# Side-chain edits in a minibinder against a mycobacterial DUF3418 protein

The target was a DUF3418 domain-containing protein from Mycobacterium, and the sequence used may represent just one domain of it.

Target sequence: PPPAQTDAIADIRAQLNRLLPAGFVTATGPAHLADLNRYLLGIRRRLDGLPRAAQADRDRMQQVHAVRDAYDELVQNLPQPARATADVRDIARQIEELRVSLWAQQLGTPSPVSEQRIYRAIDAVRDRW

The starting design was a 63-residue minibinder that presented two helices to the target.

Starting binder: MASASEKKKKFKKKFAKAKKKVKKILKKLSSGHHDDGDDDKDIKELDKFLDELIEVLSKELKS

The site was mostly helical. It offered nonpolar side chains, including the target's Ile9, Leu16, Leu20, Leu33, Leu36, Leu40 and Leu47, interspersed with polar ones such as Arg13, Asn37 and Arg44.

All structures and outcomes here were computed, and none was measured in the lab. Each design was made from, and compared with, the best design so far, called the parent. Edits always refer to binder residues.

## 1. I54L

I54L left predicted binding essentially unchanged. On the binder's second helix, Ile54 lay against the target's Leu40, Leu41 and Arg44, and leucine reached the same residues. The two side chains share their size and nonpolar character, so this patch apparently tolerated a change in branching. The starting design remained the parent.

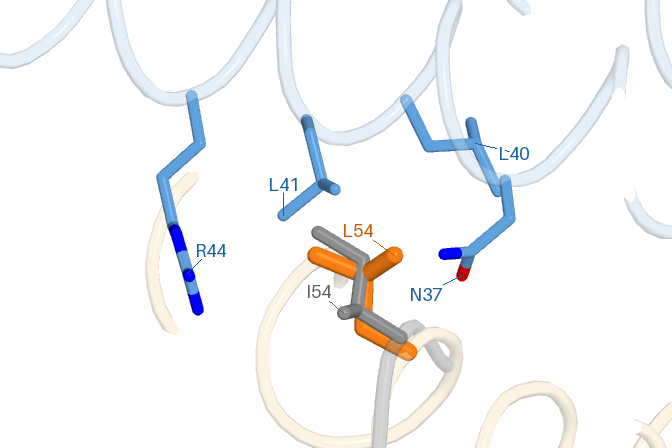
I54L is shown with the old side chain in gray, the new one in orange, and the target's Asn37, Leu40, Leu41 and Arg44 in blue. Each close-up shows one of several predicted models, with close polar atoms joined by dashes; some don't hold up in repeat predictions, and the text doesn't count them.

## 2. K23F

The K23F design ranked higher. Lys23, on the binder's first helix, had made no lasting contact with the target, whereas phenylalanine rested on the target's Leu16 and Asn17. The ring probably helped by covering nonpolar surface that a flexible, charged lysine had left unused.

Other contacts rearranged too. The binder's Phe11 and Lys12 met the target's Val25, and its Phe15 met Leu20, while the second helix lost contacts with the target's Ile9, Leu20 and Leu33. This design became the parent.

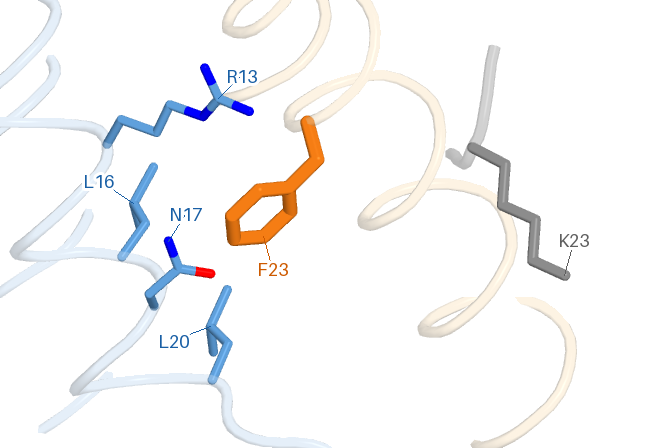
K23F is shown near the target's Arg13, Leu16, Asn17 and Leu20, with the old binder laid onto the new pose.

## 3. L61T

L61T was predicted to be very harmful. Near the end of the binder's second helix, Leu61 had touched the target's Leu33, Ala34 and Asn37. Threonine kept Leu33 and Ala34 but no longer reached Asn37. Being shorter, more polar and less suited to a helix, it likely covered this end of the site less well. Leu61 was retained.

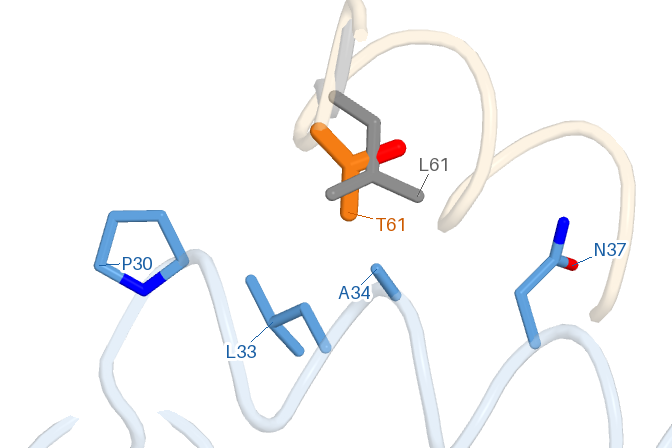
L61T is shown beside the target's Pro30, Leu33, Ala34 and Asn37.

## 4. K27L

With K27L, predicted binding was sharply reduced. Lys27, on the binder's first helix, had lain along the target's Arg13, which leucine only grazed. A new contact between the binder's Leu50 and the target's Ile43 did not compensate. A long chain with a polar tip may suit the flank of an arginine better than a branched hydrocarbon does, although this small change in contacts hardly explained so large a drop. The edit was discarded.

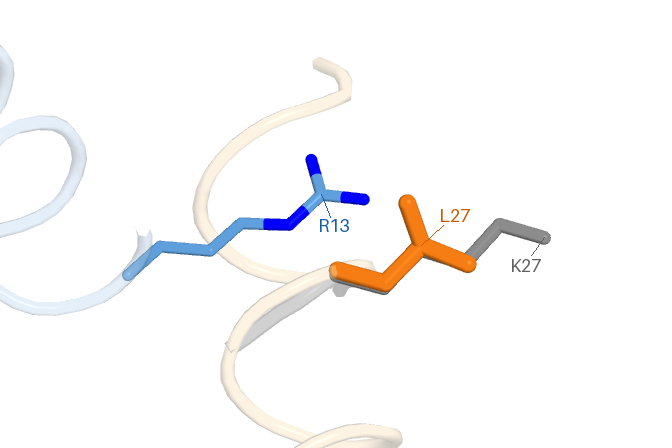
K27L is shown next to the target's Arg13.

## 5. V22S and S58Y

The design combining V22S and S58Y was far inferior by the score. In the parent, the binder's Val22 had only brushed the target's Leu16, and its Ser58 had only brushed Asn37. The variant could not be placed reliably on the target, so its contacts were unknown. Serine might have weakened the first helix, or tyrosine might have crowded Asn37, but the effects could not be separated. Neither edit was kept.

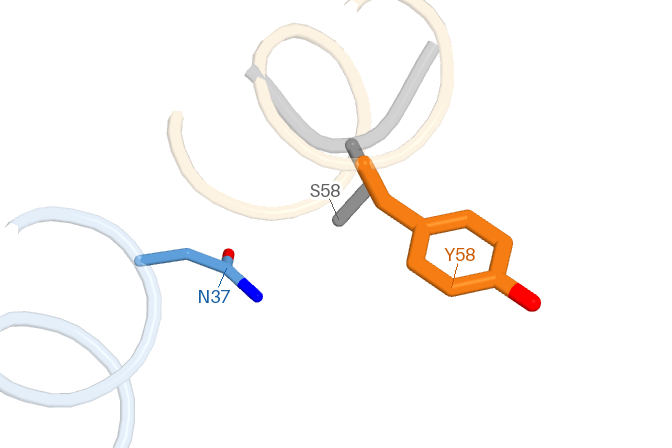
S58Y is shown with the target's Asn37.

## 6. S30T

S30T improved predicted binding. Ser30, on the binder's first helix, had made only glancing contact with the target's Ile9 and Arg13. Threonine fitted against Ile9, Ala10 and Arg13 and formed a hydrogen bond with Arg13. Farther away, the binder's Leu57 regained the target's Leu33.

Threonine keeps serine's hydroxyl and adds a methyl group, a combination that plausibly suited a spot with both nonpolar surface and a hydrogen-bond partner. This design became the parent, carrying K23F and S30T.

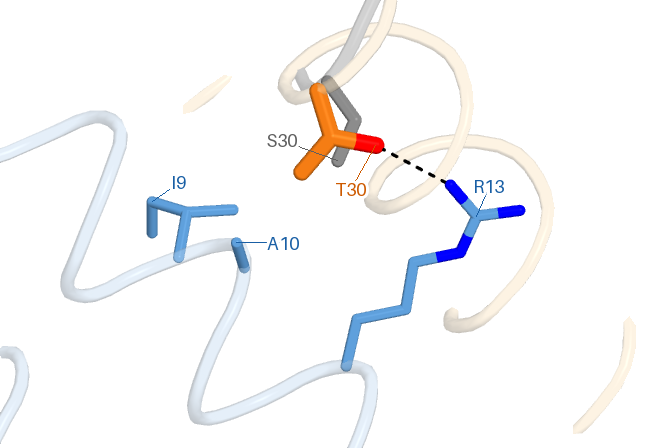
S30T is shown with the target's Ile9, Ala10 and Arg13.

## 7. L53A

The L53A design ranked far lower. Leu53, on the binder's second helix, had sat against the target's Leu40, which alanine scarcely reached. The pose also shifted: the binder's Phe11 and Phe15 moved toward the target's Pro30, with Phe15 also meeting Leu33, while contacts with the target's Leu20, Val25 and Thr26 were lost. Leucine's bulk therefore seemed to help seat the whole binder, and it was retained.

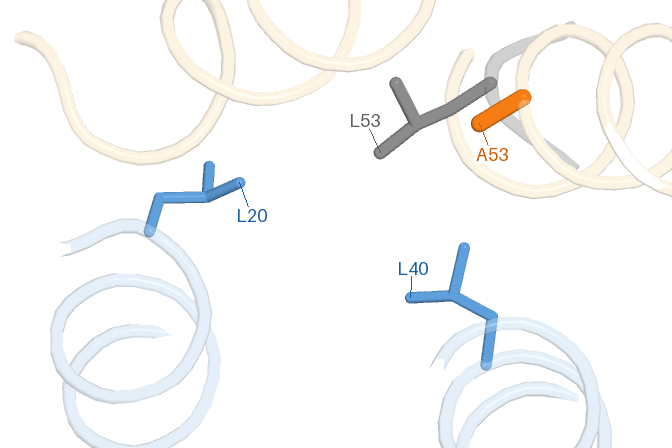
L53A is shown near the target's Leu20 and Leu40.

## 8. L46Y

L46Y greatly reduced predicted binding. On the binder's second helix, Leu46 had formed a nonpolar contact with the target's Leu47. With tyrosine, no dependable binding arrangement emerged. A rigid ring ending in a hydroxyl may have been a poor match for an aliphatic patch that accommodated leucine, but there were no reliable contacts to confirm this. The parent stayed as it was.

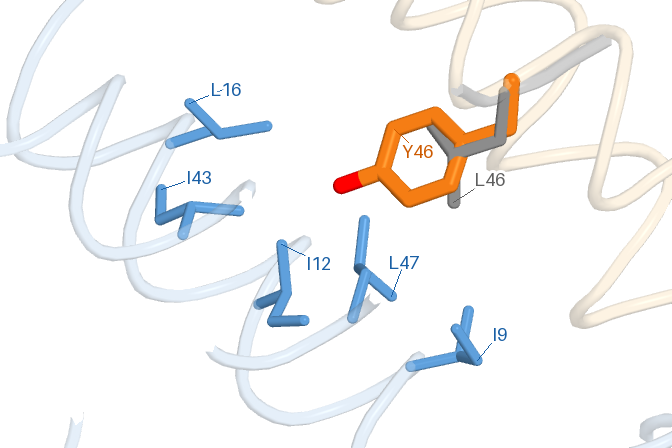
L46Y is shown among the target's Ile9, Ile12, Leu16, Ile43 and Leu47.

## 9. K12L and L53Y

Together, K12L and L53Y were predicted to be strongly harmful. The binder's Lys12, on the first helix, had touched the target's Val25 and Thr26, and its Leu53 had touched Leu40. The variant's placement was too uncertain to interpret. Taken with L53A, the result was consistent with position 53 needing a leucine-sized group, though K12L could also have caused the drop. Both edits were set aside.

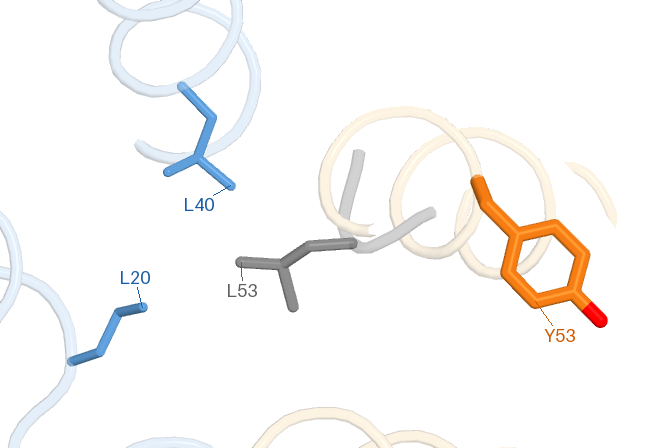
L53Y is shown near the target's Leu20 and Leu40, with the variant laid onto the earlier design's pose.

## 10. K19A and D39F

The design with K19A and D39F was superior by the score. Lys19, on the binder's first helix, had touched the target's Leu20 and hydrogen-bonded to its backbone, whereas alanine made only slight contact. Asp39, on the second helix, had no persistent partner in this parent, and phenylalanine settled against the target's Pro1 and Gln5.

Elsewhere, the binder's Phe15 gained the target's Leu36, its Ile43 regained Ile9, and its Asp47 no longer sat near the like-charged Asp48 of the target. The ring may have added useful packing, and alanine may have steadied its helix, but neither edit was tested alone. Both were carried into the new parent.

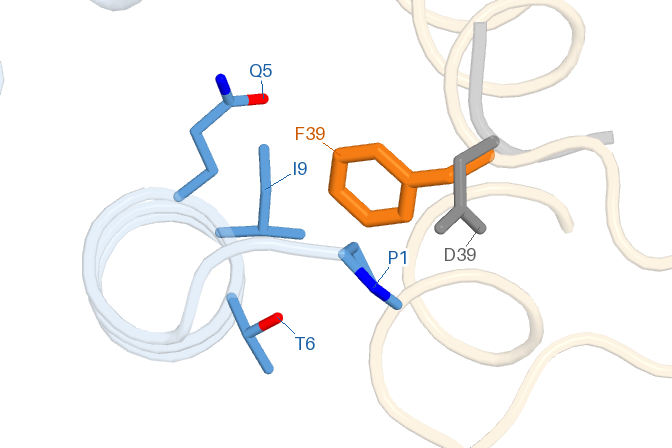
D39F is shown with the target's Pro1, Gln5, Thr6 and Ile9.

## 11. K12I and L50Q

Predicted binding fell steeply with K12I and L50Q. The binder's Lys12 had rested on the target's Val25, while isoleucine only skimmed Val25 and Leu33. On the second helix, Leu50 had covered the target's Ile43 and Arg44. Glutamine exchanged Ile43 for Leu41, kept Arg44 and hydrogen-bonded to the backbone of Leu40.

The pose shifted, making new contacts with the target's Pro30, Leu33 and Leu40, but the binder's Phe15 lost Leu20 and Phe24, and its Phe23 lost Asn17. A polar amide may have disrupted the nonpolar packing despite its hydrogen bond, though K12I could have contributed. Neither edit was adopted.

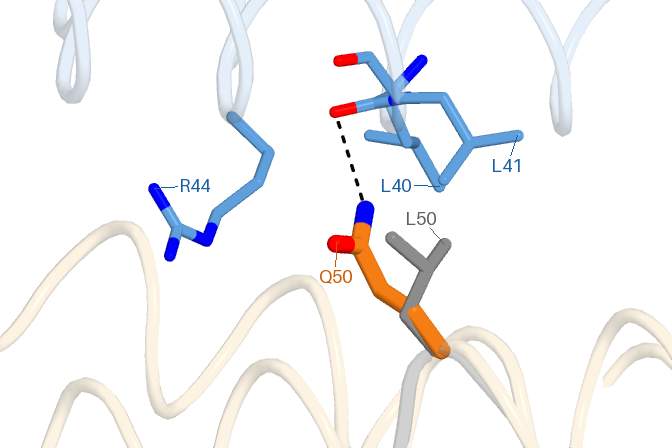
L50Q is shown near the target's Leu40, Leu41 and Arg44, with the old binder laid onto the new pose.

## 12. I25V

I25V was predicted to be harmless. Neither isoleucine nor valine at this position on the binder's first helix made sustained contact with the target, so trimming one carbon presumably left the interface alone. With no gain, Ile25 stayed.

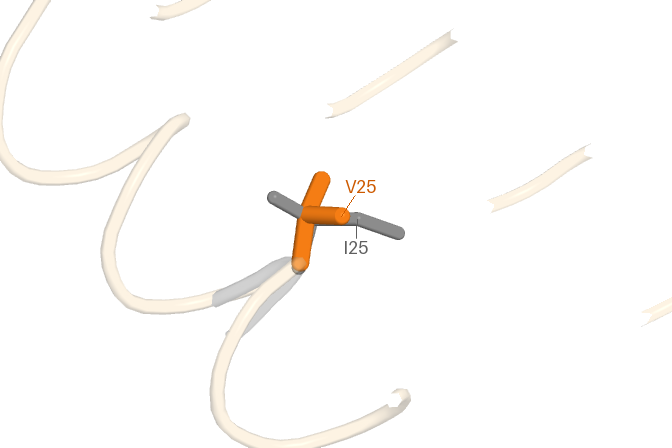
I25V is shown with no target residue close enough to be drawn.

## 13. K27E and I43M

The design with K27E and I43M ranked about level with the parent. At binder position 27, glutamate lay against the target's Arg13 as lysine had. On the second helix, methionine preserved the contact that the binder's Ile43 had made with the target's Ile9. The binder's Leu26 also picked up the target's Ile12.

Reversing the charge beside an arginine might have seemed attractive, but no salt bridge appeared. Together with K27L, this suggested that a long polar side chain mattered more than the sign of its charge, unless the paired edits offset each other. The parent was kept.

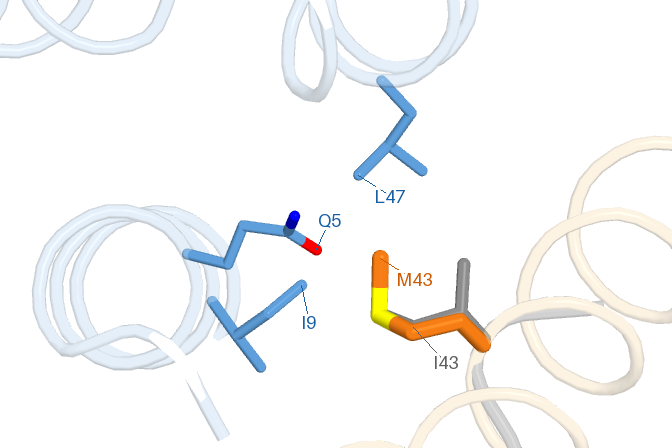
I43M is shown with the target's Gln5, Ile9 and Leu47.

## 14. F39Y

F39Y made no appreciable difference to predicted binding. The binder's Phe39 had touched the target's Pro1 and Gln5, and tyrosine kept only Pro1. The binder's Leu26 gained the target's Ile12, while its Ile43 lost Ile9. Either ring apparently served at this edge of the site, and the added hydroxyl found no hydrogen-bond partner on the target. Phe39 remained.

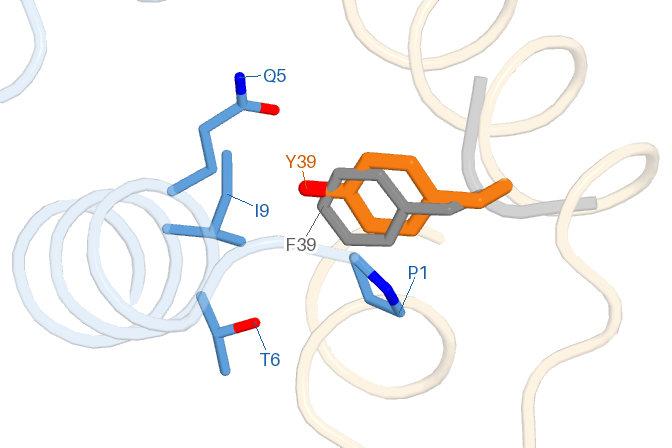
F39Y is shown beside the target's Pro1, Gln5, Thr6 and Ile9.

## 15. L26A and L46Q

The pairing of L26A and L46Q ranked much lower. The binder's Leu26 had lain against the target's Arg13, and its Leu46 against Leu47. No trustworthy pose was obtained for the variant. Removing nonpolar bulk from both helices may have undermined the interface or the binder's own fold. The result agreed with L46Y in suggesting a preference for leucine at position 46, but the share due to L26A was unknown. Both leucines were retained.

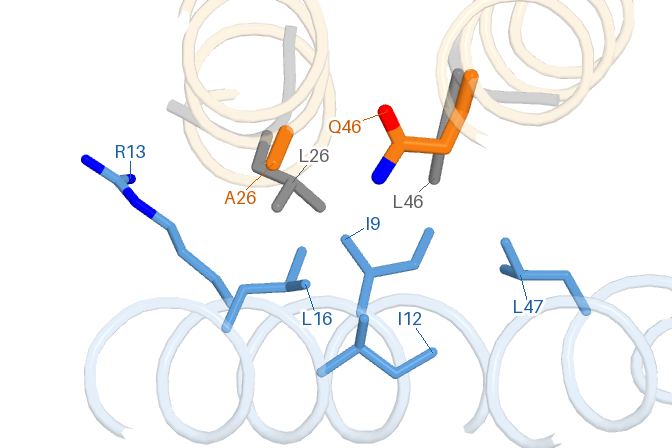
L26A and L46Q are shown with the target's Ile9, Ile12, Arg13, Leu16 and Leu47.

## 16. S3T and D47A

S3T with D47A left predicted binding about the same. Binder position 3 lay in a loop and had no regular target contact as either serine or threonine. On the second helix, Asp47 had formed a salt bridge with the target's Arg44, whereas alanine only lightly touched Arg44 and Leu47. That bridge seemed dispensable, perhaps because the binder's Asp51 also paired with Arg44 in the parent. Neither edit was carried forward.

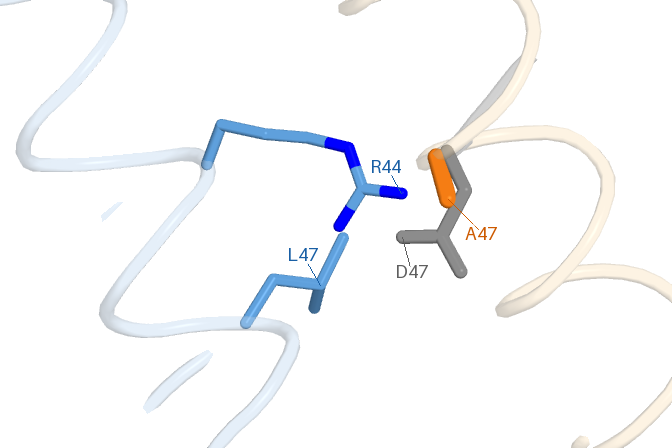
D47A is shown next to the target's Arg44 and Leu47.

## The best design and what the target favored

The best was design 10, which carried K19A, K23F, S30T and D39F. It ranked far higher than the starting design, and its interface was predicted with confidence.

Final binder: MASASEKKKKFKKKFAKAAKKVFKILKKLTSGHHDDGDFDKDIKELDKFLDELIEVLSKELKS

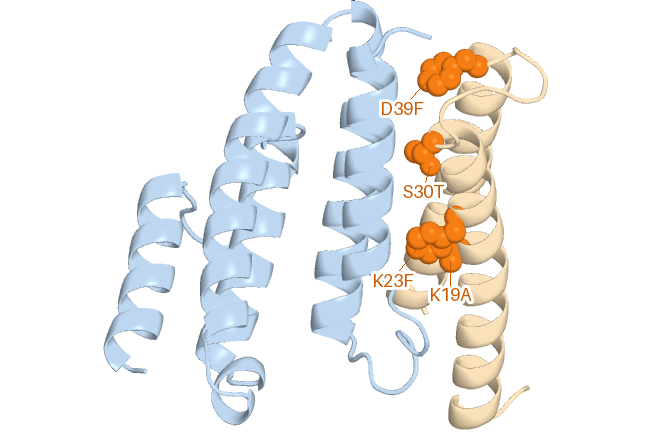
The final complex is shown with the target in pale blue, the binder in pale orange, and the side chains that differ from the start as orange spheres.

The predictions favored a largely nonpolar face on the binder's second helix. Leu53 against the target's Leu40, and Leu61 against its Leu33, Ala34 and Asn37, each needed more than the small replacement tried, and Leu46 opposite the target's Leu47 was preferred over tyrosine. Binder position 54 accepted isoleucine or leucine. Keeping the binder's Lys12, Leu26 and Leu50 was also favored, though only on evidence from paired edits.

On the first helix, the predictions favored an aromatic ring at position 23, over the target's Leu16, Asn17 and Leu20, and threonine at position 30, between its Ile9 and Arg13. Position 27 appeared to suit a long polar side chain. At the edge of the site, position 39 on the second helix took phenylalanine or tyrosine equally well.

The changes to avoid, by these predictions, were shrinking the interface leucines, replacing them with polar groups or tyrosine, and putting leucine at binder position 27. Close-fitting packing appeared to count for more than additional charge pairing with the target's arginines.